# Antibody variants against a PDZ domain of human Multiple PDZ domain protein

A lysine on a loop of the target, a PDZ domain of human Multiple PDZ domain protein, lay among acidic and aromatic side chains of the starting antibody Fv. All structures and outcomes described here were computed, and none rests on a binding measurement.

Target sequence: TIELQKKPGKGLGLSIVGKRNDTGVFVSDIVKGGIADADGRLMQGDQILMVNGEDVRNATQEAVAALLKCSLGTVTLEVGRIK

Starting Fv: VH: QVQLVQSGAEVKKPGSSVKVSCKASGYTFTYYVIHWVRQAPGQGLEWMGEIYHLIDTTDYNQRFKGRVTITADESTSTAYMELSSLRSEDTAVYYCARTEMPTDGYNVIWGQGTLVTVSS VL: DIVMTQTPLSLSVTPGQPASISCRSSQSLVQIDGFTYLHWYLQKPGQSPQLLIYEASNRASGVPDRFSGSGSGTDFTLKISRVEAEDVGVYYCMQALVHPDTFGQGTKLEIK

Predicted complex (target, then binder):
Amino acid sequence: TIELQKKPGKGLGLSIVGKRNDTGVFVSDIVKGGIADADGRLMQGDQILMVNGEDVRNATQEAVAALLKCSLGTVTLEVGRIK
Amino acid sequence: QVQLVQSGAEVKKPGSSVKVSCKASGYTFTYYVIHWVRQAPGQGLEWMGEIYHLIDTTDYNQRFKGRVTITADESTSTAYMELSSLRSEDTAVYYCARTEMPTDGYNVIWGQGTLVTVSS
Amino acid sequence: DIVMTQTPLSLSVTPGQPASISCRSSQSLVQIDGFTYLHWYLQKPGQSPQLLIYEASNRASGVPDRFSGSGSGTDFTLKISRVEAEDVGVYYCMQALVHPDTFGQGTKLEIK
């Protein structure tokens, strides 16, 4: 579990990818100097499993991005890491 | 600044194959979707297929009926598109493009294009 | 395959005047989750395409606010409120809902 503190009007410094017709949304990029980078726990390739308690394993990248964009204050992420 | 650098122009004979490369400098593109799009002279854009190497998936435009093969080499951060059984109508500029989704946007980065000319 | 039809195929515009380009898809581009998978690209002379609008109405990073997109379902419009000389090129709509991704025929914008 990773908690990130989002500032109003600022993104988390995080980019994602999920293919249409495939399951899973994964971290593609972490902006240097952004909130996610400063926290340091997220890595490229991590699958986003939960956003603020909401299961996103079967969600589209657009849906996950909207959840991340619309969240205020603490954003709680659960991630899985592919070996 | 992120760039995709494609291999140089090629002249090919009908019936042969061409393999176009698309290299990301200083990073791997395992974590992004790479698309291939072509544009015949004076014509519009035509999507050829895509690869997402992280989960080992590819999708192809069925119009090419197995003539196109898209691969990636993680060790060199290079994607490839190979088109076989070339015909004169395959003369086009071939582009690669990288896509990803920031939480408040959508990023698309294009290579410079590779002219492939198919002539007898 | 989803067919994308653009009109007009060619536009000649006096600088400072508005321009409008229509794009129609052969089937709805709205997924059940409410997102619209329609994008607009500009290809300036001699250049690679560049993204202008994603998801029908959102401007890509660095795109001036004189560009706007609208529409839903099967009918979409790109508007330029005041055309500038740098806007010349060919505009394409593209659907990304169903593979194969497909583009409209293109609309060439010229300065009169």

Numbering is sequential along each chain and follows no antibody scheme. The lysine, target Lys19, formed salt bridges with heavy Glu50 and Asp59, while CDR-H3 paired with the backbone of target Leu14 and Ile16. Each trial changed the incumbent, the best design so far, and was compared with it.

## Trial 1: heavy Tyr52→Trp and Asp104→Gln

Heavy Tyr52 in CDR-H2 rested against target Val17, Lys19 and Phe26, and heavy Asp104 in CDR-H3 touched target Lys69. The variant was a far poorer predicted binder and was dropped. It could not be placed reliably, so its contacts were unknown. The larger indole may have crowded the site, but neither change was tested alone.

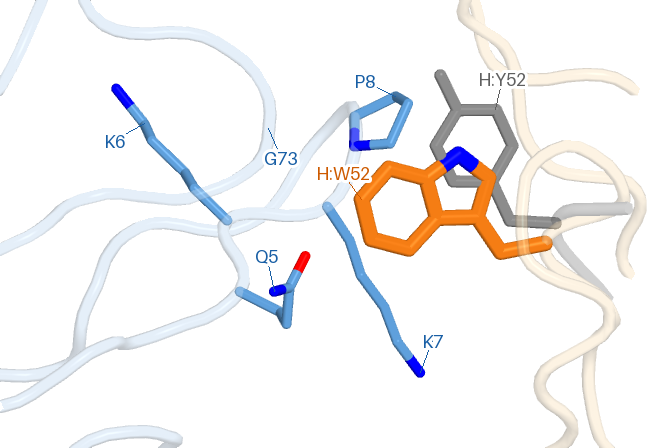
Heavy Tyr52→Trp with the old binder overlaid on the new pose, showing the old side chain in gray, the new in orange, and target Gln5, Lys6, Lys7, Pro8 and Gly73 in blue. Throughout, dashed lines are the polar contacts of just the one model drawn; some don't hold up in repeat predictions, and the text doesn't count them.

## Trial 2: heavy Tyr31→Ser and light Phe35→Tyr

Heavy Tyr31 in CDR-H1 covered target Ser28, Gln44 and Gly45; light Phe35 in CDR-L1 met the target helix at Glu62 and Ala63. A much weaker binder was expected, and the incumbent stayed. No dependable binding geometry emerged. Losing the heavy-chain ring or pressing a hydroxyl against the helix could each have been responsible.

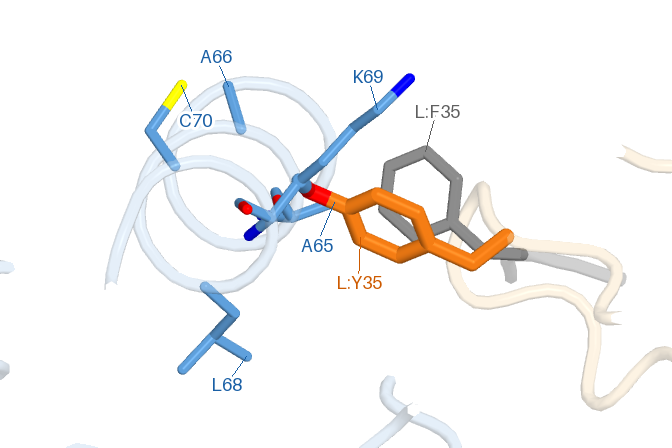
Light Phe35→Tyr, with the old binder overlaid on the new pose, near target Ala65, Ala66 and Lys69.

## Trial 3: heavy Thr57→Arg and light Leu97→Glu

Heavy Thr57 in CDR-H2 lay against target Lys19, and light Leu97 in CDR-L3 grazed target Arg20. Together the changes gave a far poorer predicted binder and were discarded. The variant's placement was uncertain. Repulsion between the arginine and target Lys19 was a plausible but unisolated cause.

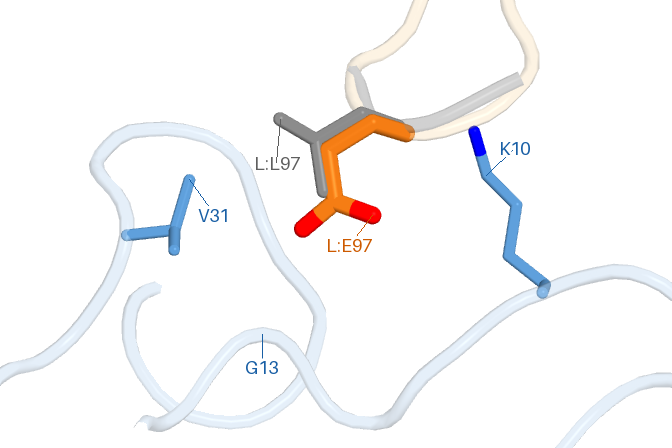
Light Leu97→Glu, with the old binder overlaid on the new pose, near target Lys10, Gly13 and Val31.

## Trial 4: heavy Thr99→Phe

Heavy Thr99 in CDR-H3 only brushed target Val17. Predicted binding was about the same, and threonine stayed. The ring reached target Gln61, but heavy Glu100 lost its hydrogen bond to target Ser28 and heavy Asp104 left target Lys69, perhaps cancelling the gain.

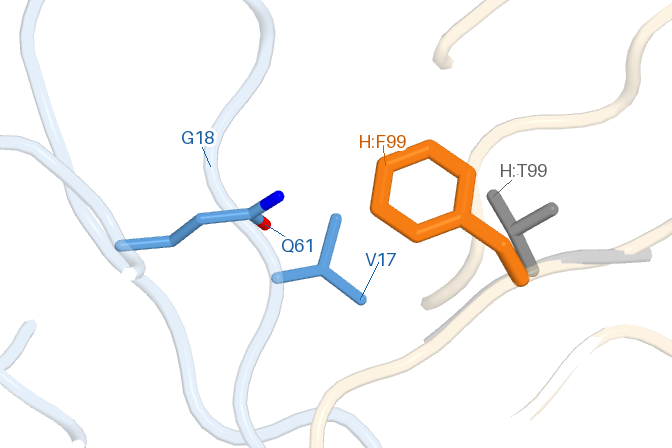
Heavy Thr99→Phe beside target Val17, Gly18 and Gln61.

## Trial 5: light Ile32→His

Light Ile32 in CDR-L1 had no persistent contact with the target. The variant was expected to be a slightly stronger binder and became the incumbent. Histidine found no lasting partner either, so the contacts did not explain the small gain.

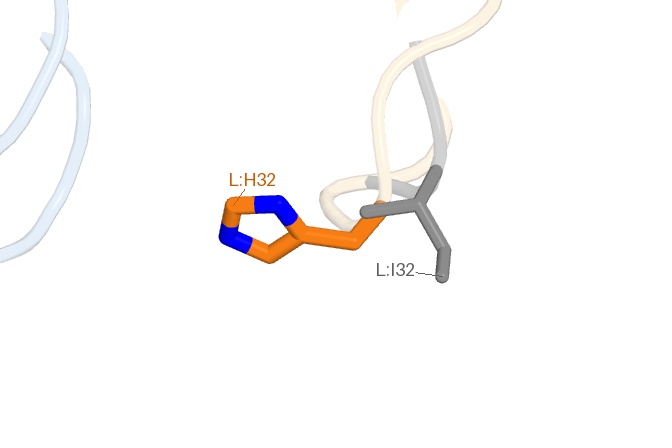
Light Ile32→His, with no target residue near enough to draw.

## Trial 6: light Gln31→Gly and His99→Trp

Light Gln31 in CDR-L1 skimmed target Asn21 and Thr60, and light His99 in CDR-L3 grazed target Arg20. This pair made a better predicted binder, and both changes were carried forward.

Tryptophan spread across target Lys19, Arg20 and Asn21, while glycine made no regular contact. Heavy Glu50 gained a salt bridge with target Arg20, and light Asp33 settled against target Thr60. The indole's broad surface or a less crowded CDR-L1 could have helped.

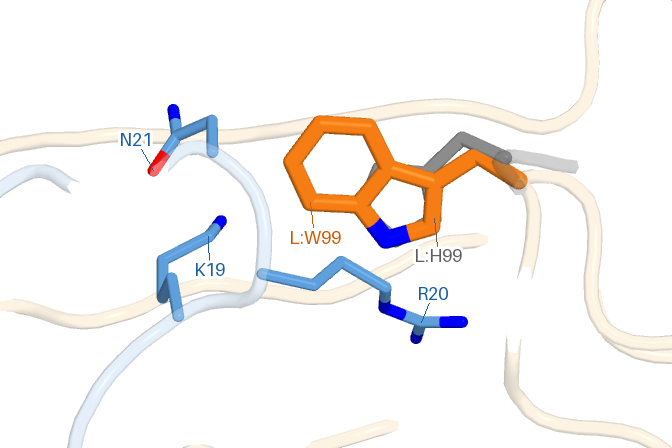
Light His99→Trp beside target Lys19, Arg20 and Asn21.

## Trial 7: light Tyr37→Phe

Light Tyr37 in CDR-L1 lay against target Glu62 and hydrogen-bonded to it. Expected binding hardly moved, and tyrosine was retained. Phenylalanine kept the packing without the bond, suggesting that the hydroxyl contributed little.

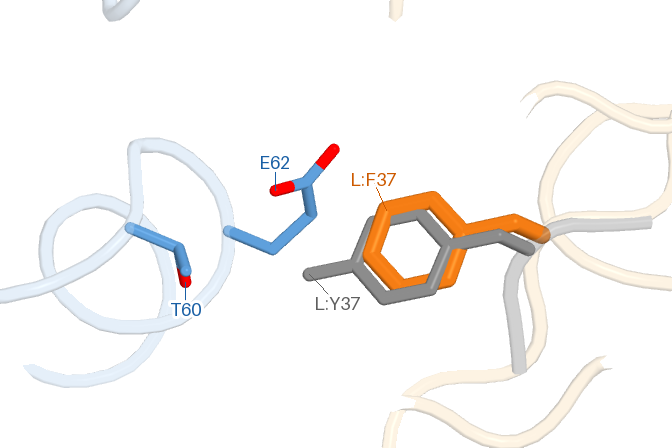
Light Tyr37→Phe near target Thr60 and Glu62.

## Trial 8: heavy Thr57→Asp and light Val98→Glu

Heavy Thr57 now hydrogen-bonded to target Lys19, and light Val98 in CDR-L3 scarcely reached target Arg20. The variant was expected to be a weaker binder and was set aside.

Yet aspartate packed against target Lys19, formed a salt bridge and a backbone hydrogen bond with it, and hydrogen-bonded to target Asn21. Light Glu98 remained peripheral. These contacts did not explain the loss, although stripping water from added charges may have been costly.

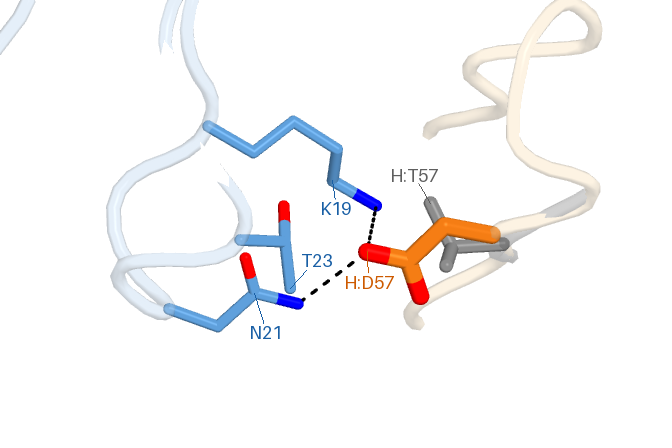
Heavy Thr57→Asp beside target Lys19, Asn21 and Thr23.

## Trial 9: light Trp99→His

This reversion removed the indole covering target Lys19, Arg20 and Asn21. The result was a comparable predicted binder, so tryptophan stayed. Histidine only brushed target Arg20, whose salt bridge with heavy Glu50 disappeared. The gain in trial 6 therefore seemed not to require tryptophan, pointing toward light Gln31→Gly.

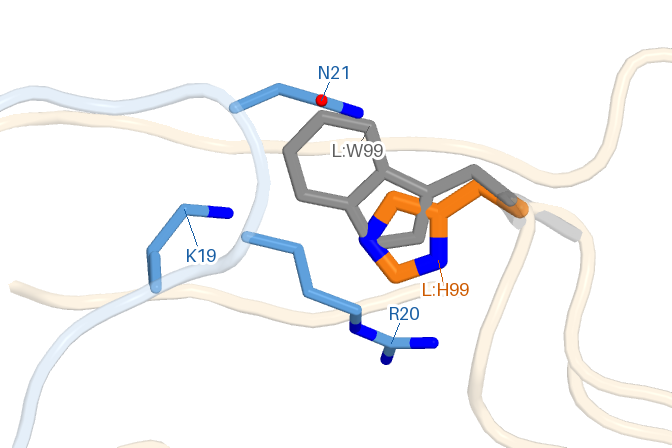
Light Trp99→His near target Lys19, Arg20 and Asn21.

## Trial 10: heavy Thr57→Asp and light Gly31→Asn

Heavy Thr57 hydrogen-bonded to target Lys19, whereas light Gly31 had no consistent partner. Neither a stronger nor a weaker binder was expected, and the incumbent stood. Aspartate repeated its contacts from trial 8, and asparagine grazed target Thr60. The added salt bridge again brought no evident benefit, though the earlier loss apparently depended on the accompanying change.

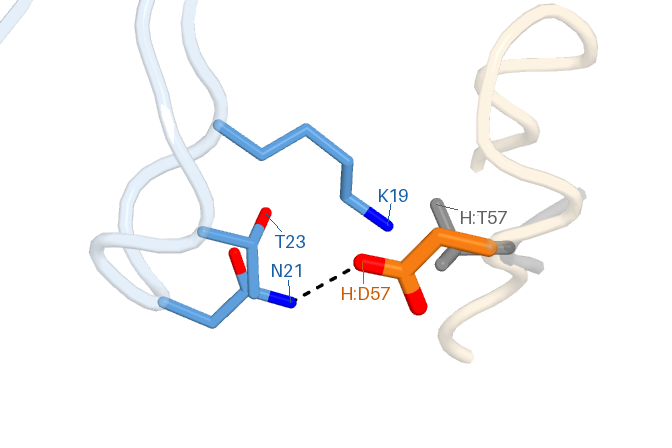
Heavy Thr57→Asp with target Lys19, Asn21 and Thr23.

## Trial 11: heavy Val33→Ile and Thr103→Glu

Heavy Val33 in CDR-H1 just reached target Val17 and Lys19, and heavy Thr103 in CDR-H3 leaned on target Leu68. The variant was a better predicted binder and became the incumbent.

Isoleucine packed against target Val17 and Lys19. Glutamate formed a salt bridge with target Lys6, hydrogen-bonded to the backbone of target Leu12, paired backbones with target Leu14, and touched target Gly11, Leu68 and Lys69. PDZ domains typically cradle a peptide's terminal carboxylate in this loop, and glutamate may have imitated it. Isoleucine's extra carbon may also have filled a gap; the contributions were not separated.

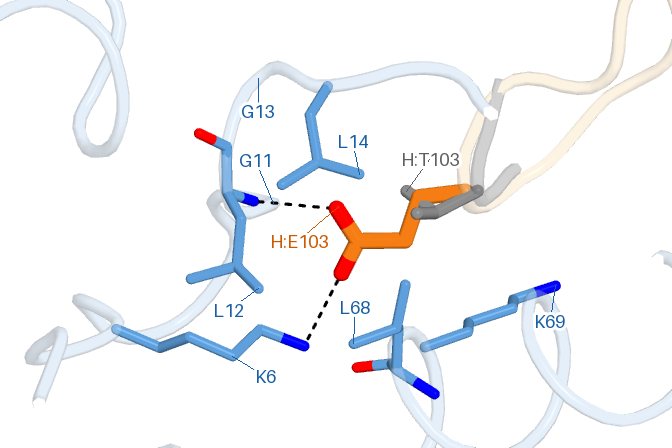
Heavy Thr103→Glu among target Lys6, Gly11, Leu12, Gly13, Leu14, Leu68 and Lys69.

## Trial 12: light Trp99→Val and Asp101→Asn

In CDR-L3, light Trp99 rested on target Arg20 and Asn21, and light Asp101 formed a salt bridge with that arginine. Predicted binding stayed level, and neither change was kept. Both new residues lacked stable contacts, but target Arg20 gained a salt bridge with light Asp33 and a hydrogen bond with light Tyr37, which probably compensated.

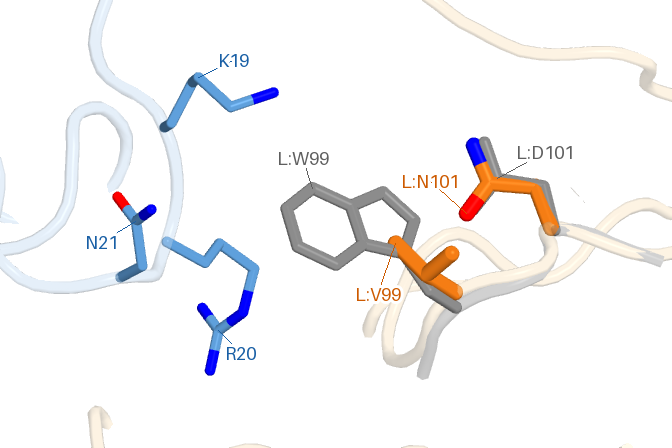
Light Trp99→Val and Asp101→Asn near target Lys19, Arg20 and Asn21.

## Trial 13: heavy Glu100→Tyr

Heavy Glu100 in CDR-H3 touched target Ser15 and hydrogen-bonded to target Ser28, close to the like charge of target Asp29. Tyrosine gave a poorer predicted binder and was rejected.

It kept the contact with target Ser15 and removed the charge conflict, but lost the hydrogen bond. Heavy Glu103 also lost its bonds to target Lys6 and Leu12, bonding instead to the backbone of target Gly13. The bulky ring may thus have shifted CDR-H3.

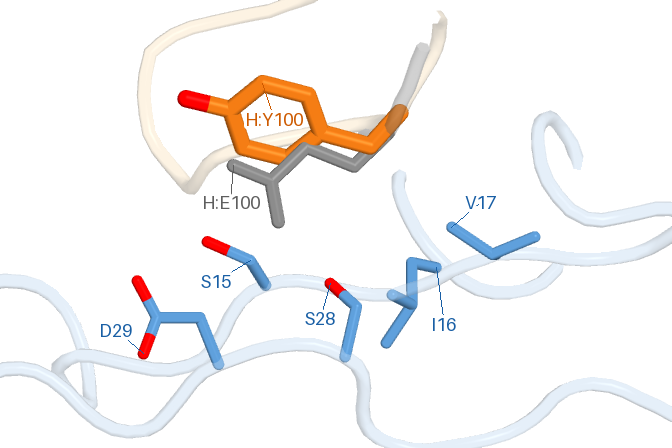
Heavy Glu100→Tyr beside target Ser15, Ile16, Val17, Ser28 and Asp29.

## Trial 14: light Val98→Glu

Light Val98 made only glancing contact with target Arg20. An equally strong binder was expected, more or less, and valine remained. Glutamate formed no salt bridge with the arginine, which may explain the lack of effect. Although the incumbent had changed since trial 8, this suggested that the loss there arose from the combination.

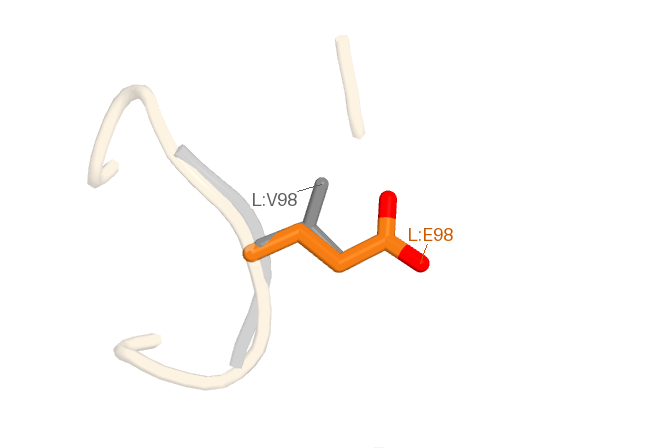
Light Val98→Glu, with no target residue within drawing range.

## Trial 15: heavy Thr57→Glu

Heavy Thr57 lay against target Lys19. The variant was a similar predicted binder and was not adopted. Glutamate preserved that contact and hydrogen-bonded to target Asn21, while heavy Glu50 and Ile55 lost some packing. With target Lys19 already paired, another acid probably had little to offer.

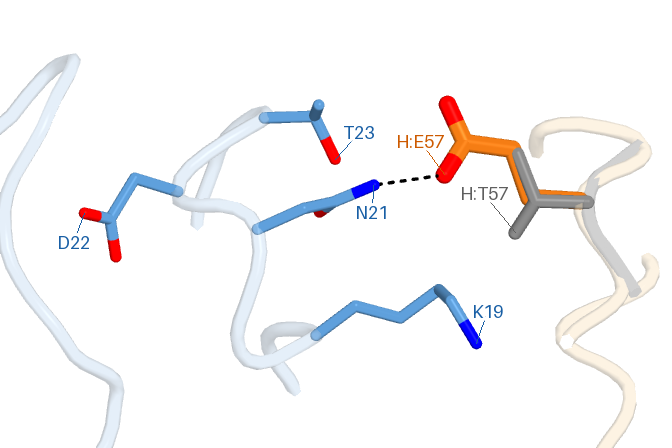
Heavy Thr57→Glu near target Lys19, Asn21, Asp22 and Thr23.

## Final design and what the predictions favored

The best design came from trial 11 and was expected to be a far stronger binder than the start. It carried heavy Val33→Ile and Thr103→Glu with light Gln31→Gly, Ile32→His and His99→Trp. Its interface was modelled with moderate confidence.

Final Fv: VH: QVQLVQSGAEVKKPGSSVKVSCKASGYTFTYYIIHWVRQAPGQGLEWMGEIYHLIDTTDYNQRFKGRVTITADESTSTAYMELSSLRSEDTAVYYCARTEMPEDGYNVIWGQGTLVTVSS VL: DIVMTQTPLSLSVTPGQPASISCRSSQSLVGHDGFTYLHWYLQKPGQSPQLLIYEASNRASGVPDRFSGSGSGTDFTLKISRVEAEDVGVYYCMQALVWPDTFGQGTKLEIK

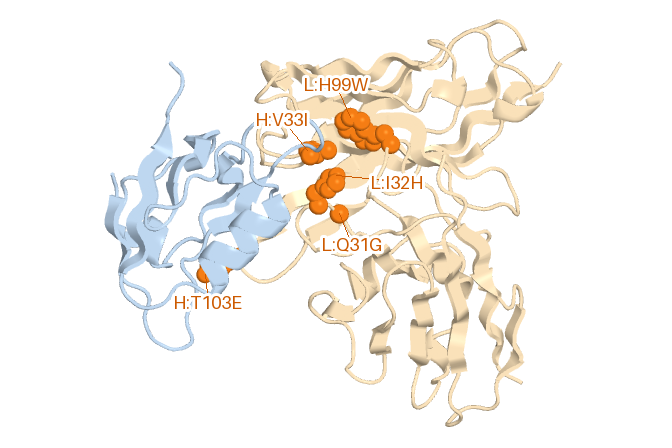
The final complex, with the target pale blue, the binder pale orange and side chains differing from the start as orange spheres.

The predictions favored a CDR-H3 paired with the target strand through heavy Met101 and Glu103, with the latter's carboxylate near target Lys6 and heavy Glu100 bonded to target Ser28. Hydrophobic heavy Ile33, Tyr52, Leu54 and Ile55 covered target Val17 and Phe26, while acidic heavy Glu50 and Asp59 held target Lys19. Aromatic light Phe35 and Tyr37 met the helix, and a small residue appeared to suit light position 31. Light position 99 tolerated varied side chains.

Extra acids at heavy position 57 or light position 98 brought no predicted gain and were unfavorable together. The predictions also disfavored tyrosine at heavy position 100 and, most strongly, the pairs containing heavy Tyr52→Trp, Tyr31→Ser or Thr57→Arg, although no single change in those pairs could be blamed.